Side-chain preferences of a minibinder against a MaoC family dehydratase

The target, a MaoC family dehydratase: MFEAKEQVGANPDGVTTPAASGSHAETGGFYLDDLWVGQRFRSGSVTIDAAGIKAFAAAYDPQPFHLDDAAARGTLFGGLSASGWHTAALTMRLIVDGGLPIAGGVIGASGELAWPRPTRPGDVLTVDTEVLSITPSRSRPERGTATMRSETRNQNGEPVQIFTMNLIIPRRPVPAA

The starting design, a 76-residue minibinder: KKSIEELIAEYVDEAEKAYAKAKTKEEKEAVKKALRKKYPNFPESQLESLEDLVEDPEKLKAYRELQKEFDELNNL

Modelled complex:
Amino acid sequence: MFEAKEQVGANPDGVTTPAASGSHAETGGFYLDDLWVGQRFRSGSVTIDAAGIKAFAAAYDPQPFHLDDAAARGTLFGGLSASGWHTAALTMRLIVDGGLPIAGGVIGASGELAWPRPTRPGDVLTVDTEVLSITPSRSRPERGTATMRSETRNQNGEPVQIFTMNLIIPRRPVPAA
Amino acid sequence: KKSIEELIAEYVDEAEKAYAKAKTKEEKEAVKKALRKKYPNFPESQLESLEDLVEDPEKLKAYRELQKEFDELNNL
């Protein structure tokens, strides 16, 4: 079981973030009732390095261009790059650590991923999430769905991943009548 | 203590009234600064989102319609 509490140690930029802390006056996080179309959330950051890239690839995506810089230079990547799945895992960590503070956690029904740009050793990743749509459920009044677009950006503001998620989100609990 | 929903609703109500009086870019910037001082506990990204919401008539209308739908569902 991994612990990501050390994500700040390698690059102590501590930009922000109410990472794991509970919410203010509530049990923590945003309910469907707290969202609106166009609302945005911003995560803290994480730095990825070559050792981490190679370790993830060795375990989960052992292709030469994710394992060896020289091998990668002869490919479309042009140098060592993180597996897209590694970028996705880091994105979820940033989301869980406060980048998308949904009540009850981020529970996805479906999603789409795009990787418009490689993730390189030394990149500092931050996730910006926008609410694209909200659908309250009449048949299940205690919850609904929302579509969220999370853009993972490097230190130059360039997107390295676009993750569009369809989330199941609870409504704020109300007393029974 | 007020919920996140109650604080957001208060922000939007105050902003709507203040922007109705603000005609120039300078007056709108003064409204924005005043609201930031009054709600210092919202994270920066949340403040930016609220500012975008209240400055866009179509987004504000959609927000009001969604809140009305939530009110209807709460009567179930």

The site centres on the target's Trp36, a loop residue met by the binder's Ile8, Ser49, Leu50, Leu53 and Tyr63. The target strand from Gln39 to Arg42 faces the binder's third helix, its acidic Asp33 and Asp34 lie near the first, and its Leu32, Ile134, Pro136 and Arg171 receive the fourth. All structures and effects on binding described here come from computation, not experiment.

Each design is compared with the working design, the best so far, which at first is the starting sequence. With aspartate in place of Ser45, in the binder's third helix, predicted affinity is much lower. Serine rests against the target's Phe41, and a carboxylate may be costly to strip of water beside that ring. The mutant has no reliable bound structure, so its own contacts are unknown.

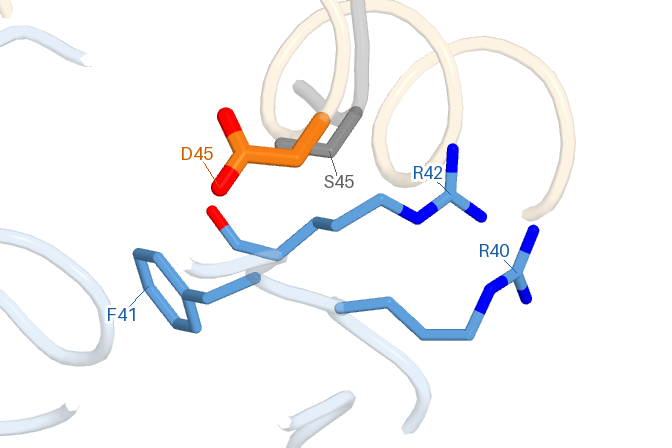
Aspartate (orange) in place of Ser45 (gray), overlaid on the working design's pose, with target Arg40, Phe41 and Arg42 in blue. Each close-up shows one of several predicted models, with close polar atoms joined by dashes; the discussion ignores those that don't recur across predictions.

Alanine in place of Ile8, in the first helix, also lowers predicted affinity sharply. Isoleucine lies against the target's Trp36. The mutant cannot be placed with confidence, but a lone methyl group probably falls short of the indole and gives up hydrophobic packing.

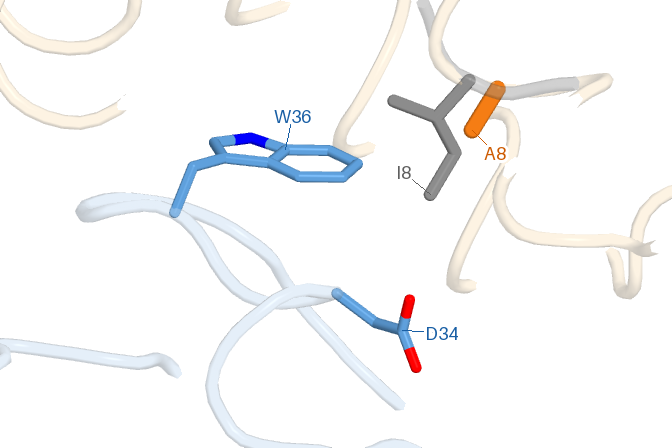
Alanine in place of Ile8, overlaid on the working pose, with target Asp34 and Trp36.

A design with glutamate in place of Ser45 has far lower predicted affinity and no dependable pose. Its longer reach does not rescue the acid, which suggests that charge or added bulk is unwelcome beside the target's Phe41.

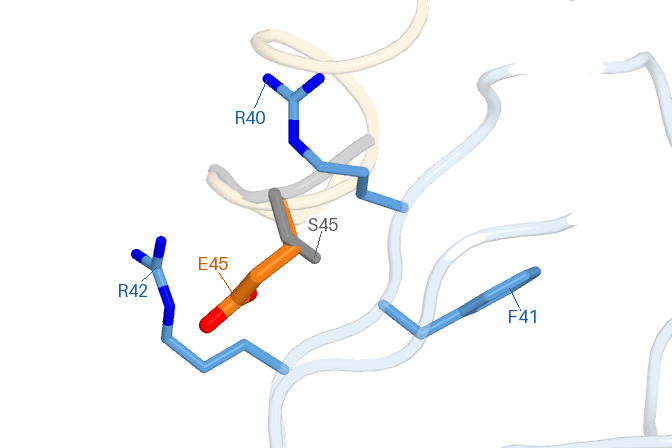
Glutamate in place of Ser45, overlaid on the working pose, with target Arg40, Phe41 and Arg42.

Aspartate in place of Phe70, in the fourth helix, gives much lower predicted affinity. The phenyl ring spans the target's Leu32, Asp33, Pro136 and Arg171. The new arrangement is uncertain, but a short acid could hardly cover that surface and might be repelled by Asp33.

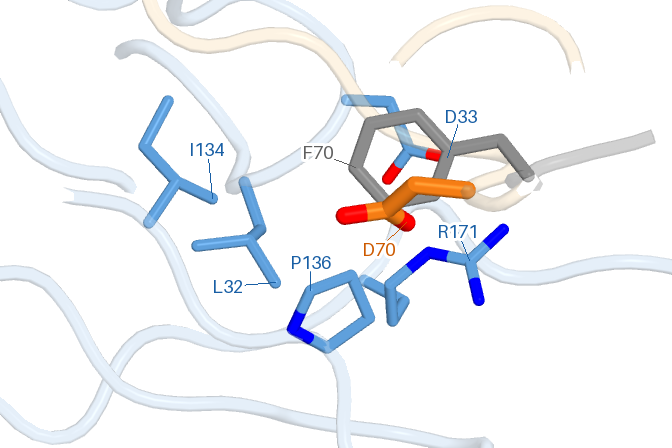
Aspartate in place of Phe70, overlaid on the working pose, with target Leu32, Asp33, Ile134, Pro136 and Arg171.

With tyrosine in place of Ser3, in the binder's opening loop, predicted affinity falls steeply. Serine only grazes the target's Arg172. No trustworthy pose emerges for tyrosine, whose ring may be too large for the space.

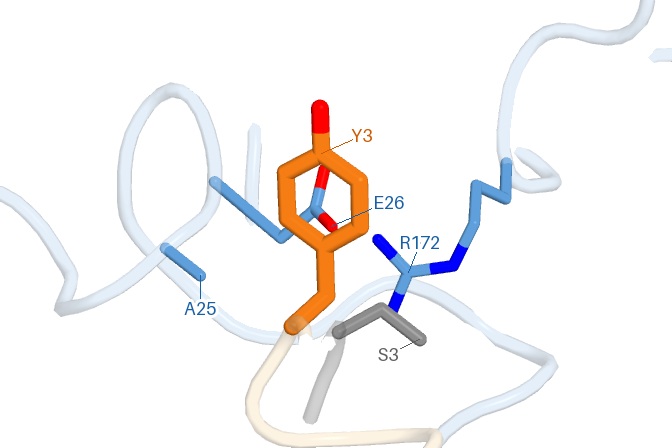
Tyrosine in place of Ser3, overlaid on the working pose, with target Ala25, Glu26 and Arg172.

Methionine in place of Ser49, in the third helix, leaves predicted affinity far lower. Serine fits against the target's Trp36 and Gln39 and hydrogen-bonds to the backbone of Arg40. Methionine's contacts are unresolved, but it lacks the hydroxyl for that bond and probably crowds its neighbours.

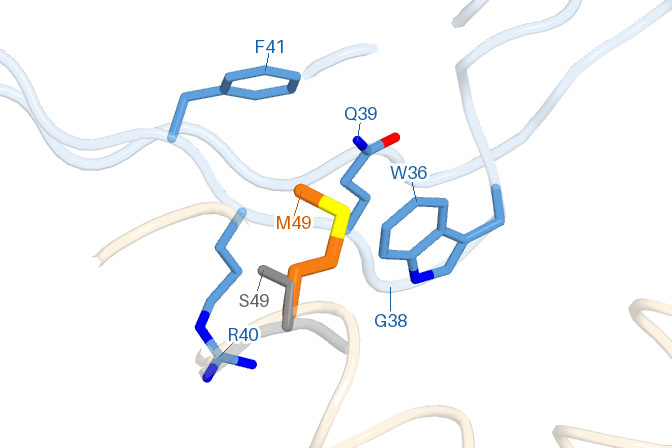
Methionine in place of Ser49, overlaid on the working pose, with target Trp36, Gln39 and Arg40.

For isoleucine in place of Leu53, further along that helix, predicted affinity is much lower and the pose is in doubt. Leucine is one of the side chains around the target's Trp36. Since the two are isomers, shape is the likely cause: isoleucine branches nearer the backbone, which can alter packing and suits a helix less well.

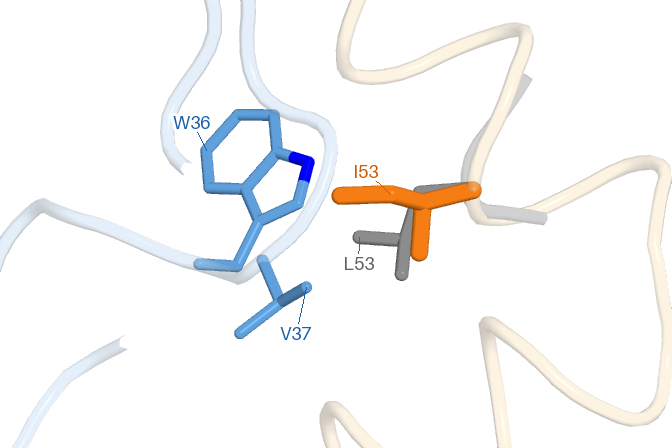
Isoleucine in place of Leu53, overlaid on the working pose, with target Trp36 and Val37.

With threonine in place of Ser3, predicted affinity is much higher. Where serine brushes the target's Arg172, threonine settles against it. The first helix also gains packing, Glu5 against the target's Asp33 and Ile8 against its Asp34. One added methyl group seems to seat this end of the binder in a space that tyrosine may overfill. This becomes the working design, and Thr3 is carried forward.

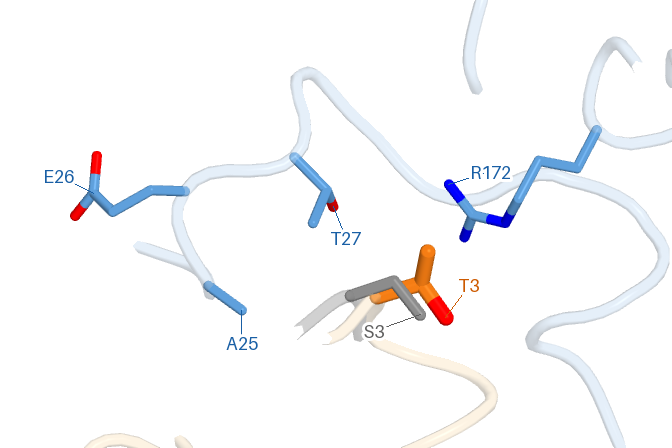
Threonine in place of Ser3, with target Ala25, Glu26, Thr27 and Arg172.

Glutamate in place of Ala62, in the fourth helix, makes predicted affinity far lower. Neither residue keeps a steady hold on the target. Elsewhere, the binder's Gln46 loses its hydrogen bond to the target's Arg40 backbone and its packing against Phe41. Those losses may matter, but the contacts do not explain how the mutation causes them.

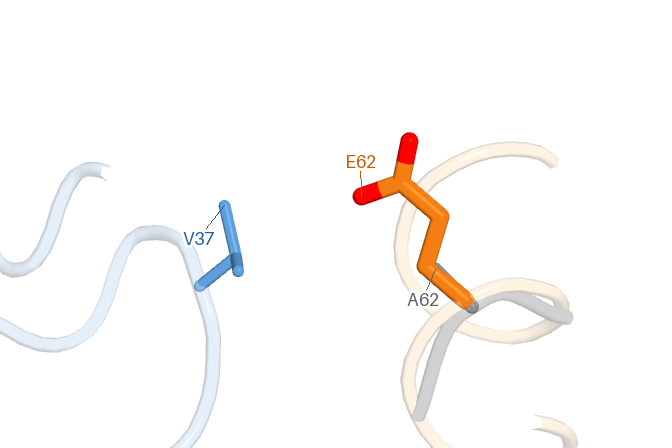
Glutamate in place of Ala62, with target Val37.

Valine in place of Ser49 greatly lowers predicted affinity and yields no reliable complex. Valine is smaller than methionine but equally unable to supply serine's side-chain hydrogen bond to the target's Arg40 backbone, so the missing hydroxyl is a plausible common cause.

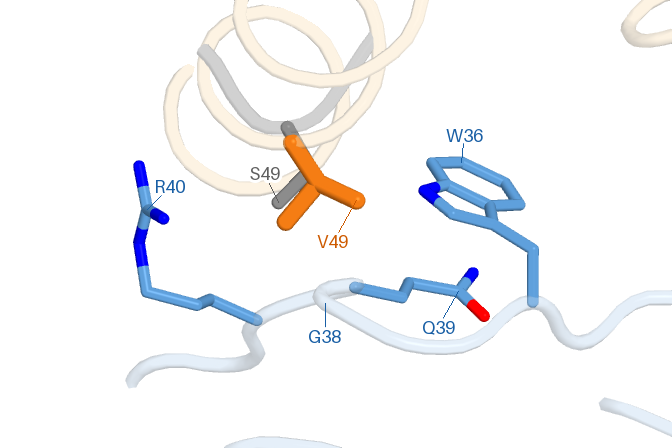
Valine in place of Ser49, overlaid on the working pose, with target Trp36, Gly38, Gln39 and Arg40.

The design with aspartate in place of Glu69, in the fourth helix, has much lower predicted affinity. Glutamate leans on the target's Pro136. The mutation keeps the charge and removes a methylene, so lost reach or weaker helix formation may be responsible, although the mutant's placement is too uncertain to tell.

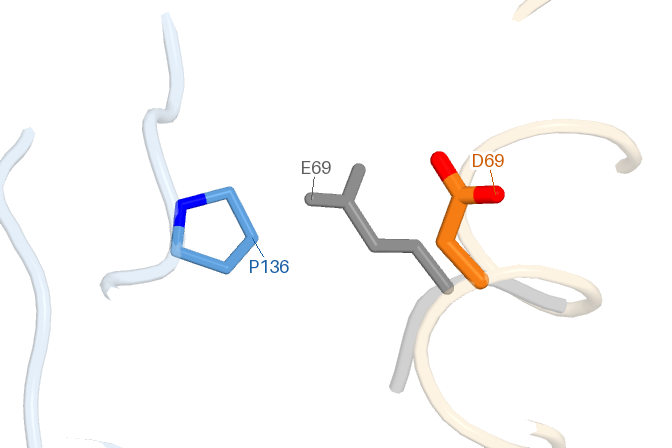
Aspartate in place of Glu69, overlaid on the working pose, with target Pro136.

Isoleucine in place of Leu53, now alongside Thr3, again gives far lower predicted affinity and no convincing pose. Closer packing at the binder's amino terminus apparently cannot offset a changed shape against the target's Trp36.

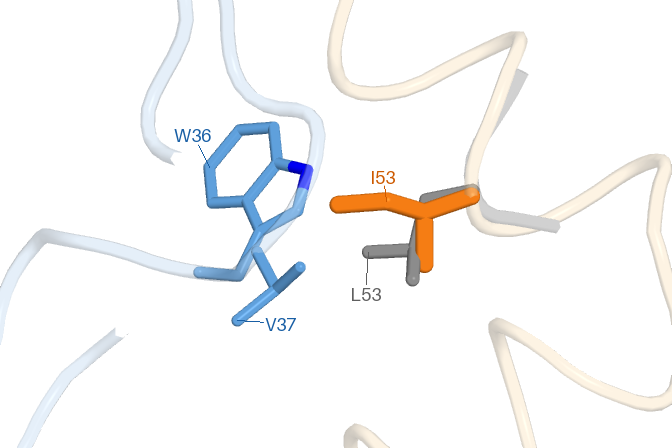
Isoleucine in place of Leu53, overlaid on the pose of the Thr3 design, with target Trp36 and Val37.

With tyrosine in place of Glu48, in the third helix, predicted affinity drops a long way. Glutamate forms a salt bridge with the target's Arg42. Tyrosine's position is undetermined, but a neutral ring cannot reproduce the ion pair, which probably accounts for the loss.

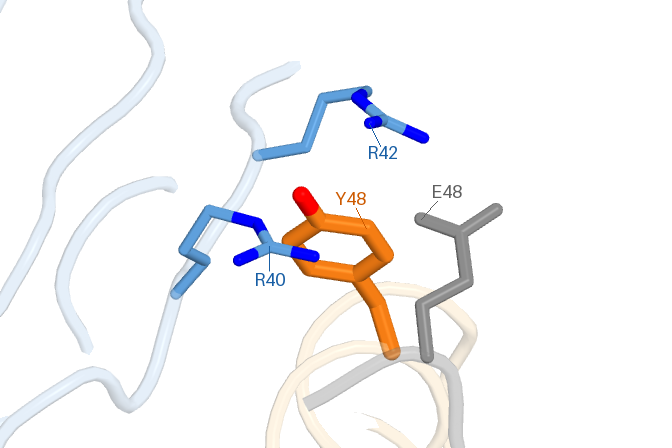
Tyrosine in place of Glu48, overlaid on the working pose, with target Arg40 and Arg42.

Glutamate in place of Ser49 brings much lower predicted affinity, with no clear binding mode. Polarity alone appears insufficient, even with the target's Arg40 nearby. Together with methionine and valine, this points to a need for both serine's small size and its hydrogen bond to the target backbone.

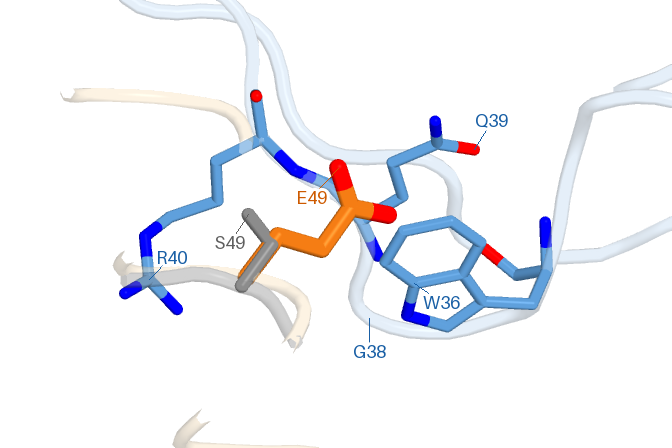
Glutamate in place of Ser49, overlaid on the working pose, with target Trp36, Gly38, Gln39 and Arg40.

Tyrosine in place of Phe70 lowers predicted affinity by a wide margin. The ring that meets the target's Leu32, Asp33, Pro136 and Arg171 now carries a hydroxyl. Without a secure pose the reason is tentative, but that group may clash or be buried without a partner. As with aspartate, added polarity seems a poor match.

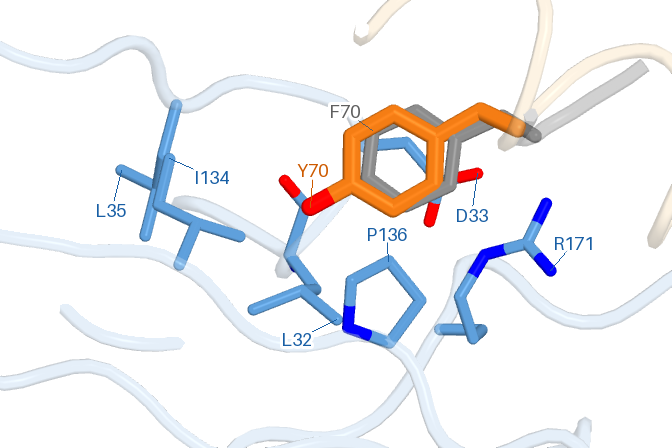
Tyrosine in place of Phe70, overlaid on the working pose, with target Leu32, Asp33, Leu35, Ile134, Pro136 and Arg171.

With arginine in place of Glu5, in the first helix, predicted affinity is higher. Glutamate holds a negative charge close to the target's Asp33 and Asp34. Arginine keeps the packing against Asp33 and the backbone hydrogen bond to Asp34, and adds packing against Asp34. Relief of repulsion is a likely reason, as no salt bridge appears. The pose also shifts. The binder's Ser45 gains a hydrogen bond to the target's Arg40 backbone, while its Ser49 and Leu73 come against the target's Arg40 and Arg171, respectively. In exchange, the binder's Ile8 leaves Asp34 and its Gln46 leaves Phe41. The mutation is kept.

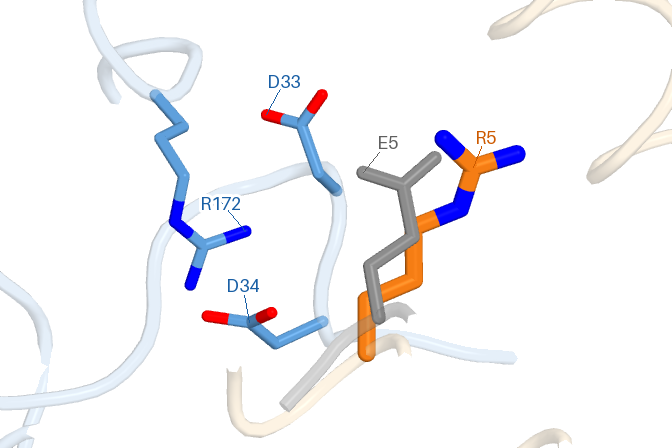
Arginine in place of Glu5, with target Asp33, Asp34 and Arg172.

The best design of the series carries Thr3 and Arg5, with a confidently modelled interface and much higher predicted affinity than the start: KKTIRELIAEYVDEAEKAYAKAKTKEEKEAVKKALRKKYPNFPESQLESLEDLVEDPEKLKAYRELQKEFDELNNL

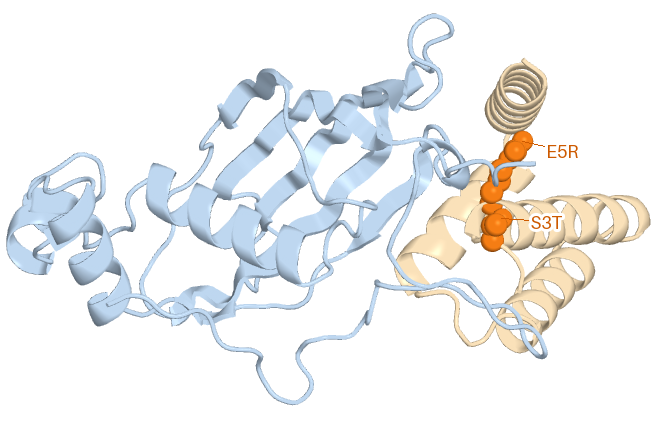
The final complex, with the target in pale blue, the binder in pale orange and the changed side chains, Thr3 and Arg5, as orange spheres.

The predictions favor a binder that surrounds the target's Trp36 with closely fitted hydrophobic side chains, notably Ile8 and Leu53; Leu50 and Tyr63 also touch it but are untested. Along the target's strand they favor small hydroxyl-bearing residues, Ser45 and Ser49, bonded to the Arg40 backbone, and an acid, Glu48, paired with Arg42. Around the target's Pro136 they favor the plain ring of Phe70 and the full length of Glu69. At the binder's amino terminus they prefer threonine at position 3, against the target's Arg172, and arginine over glutamate at position 5, beside its two aspartates.

They weigh against acids at binder positions 45 and 62, larger residues at 49, added polarity at 70, tyrosine at 3 or 48, and shortening at 8 or 69. Even a mutation as conservative as isoleucine in place of Leu53 is predicted to cost much affinity, so shape appears to matter here as well as chemical class.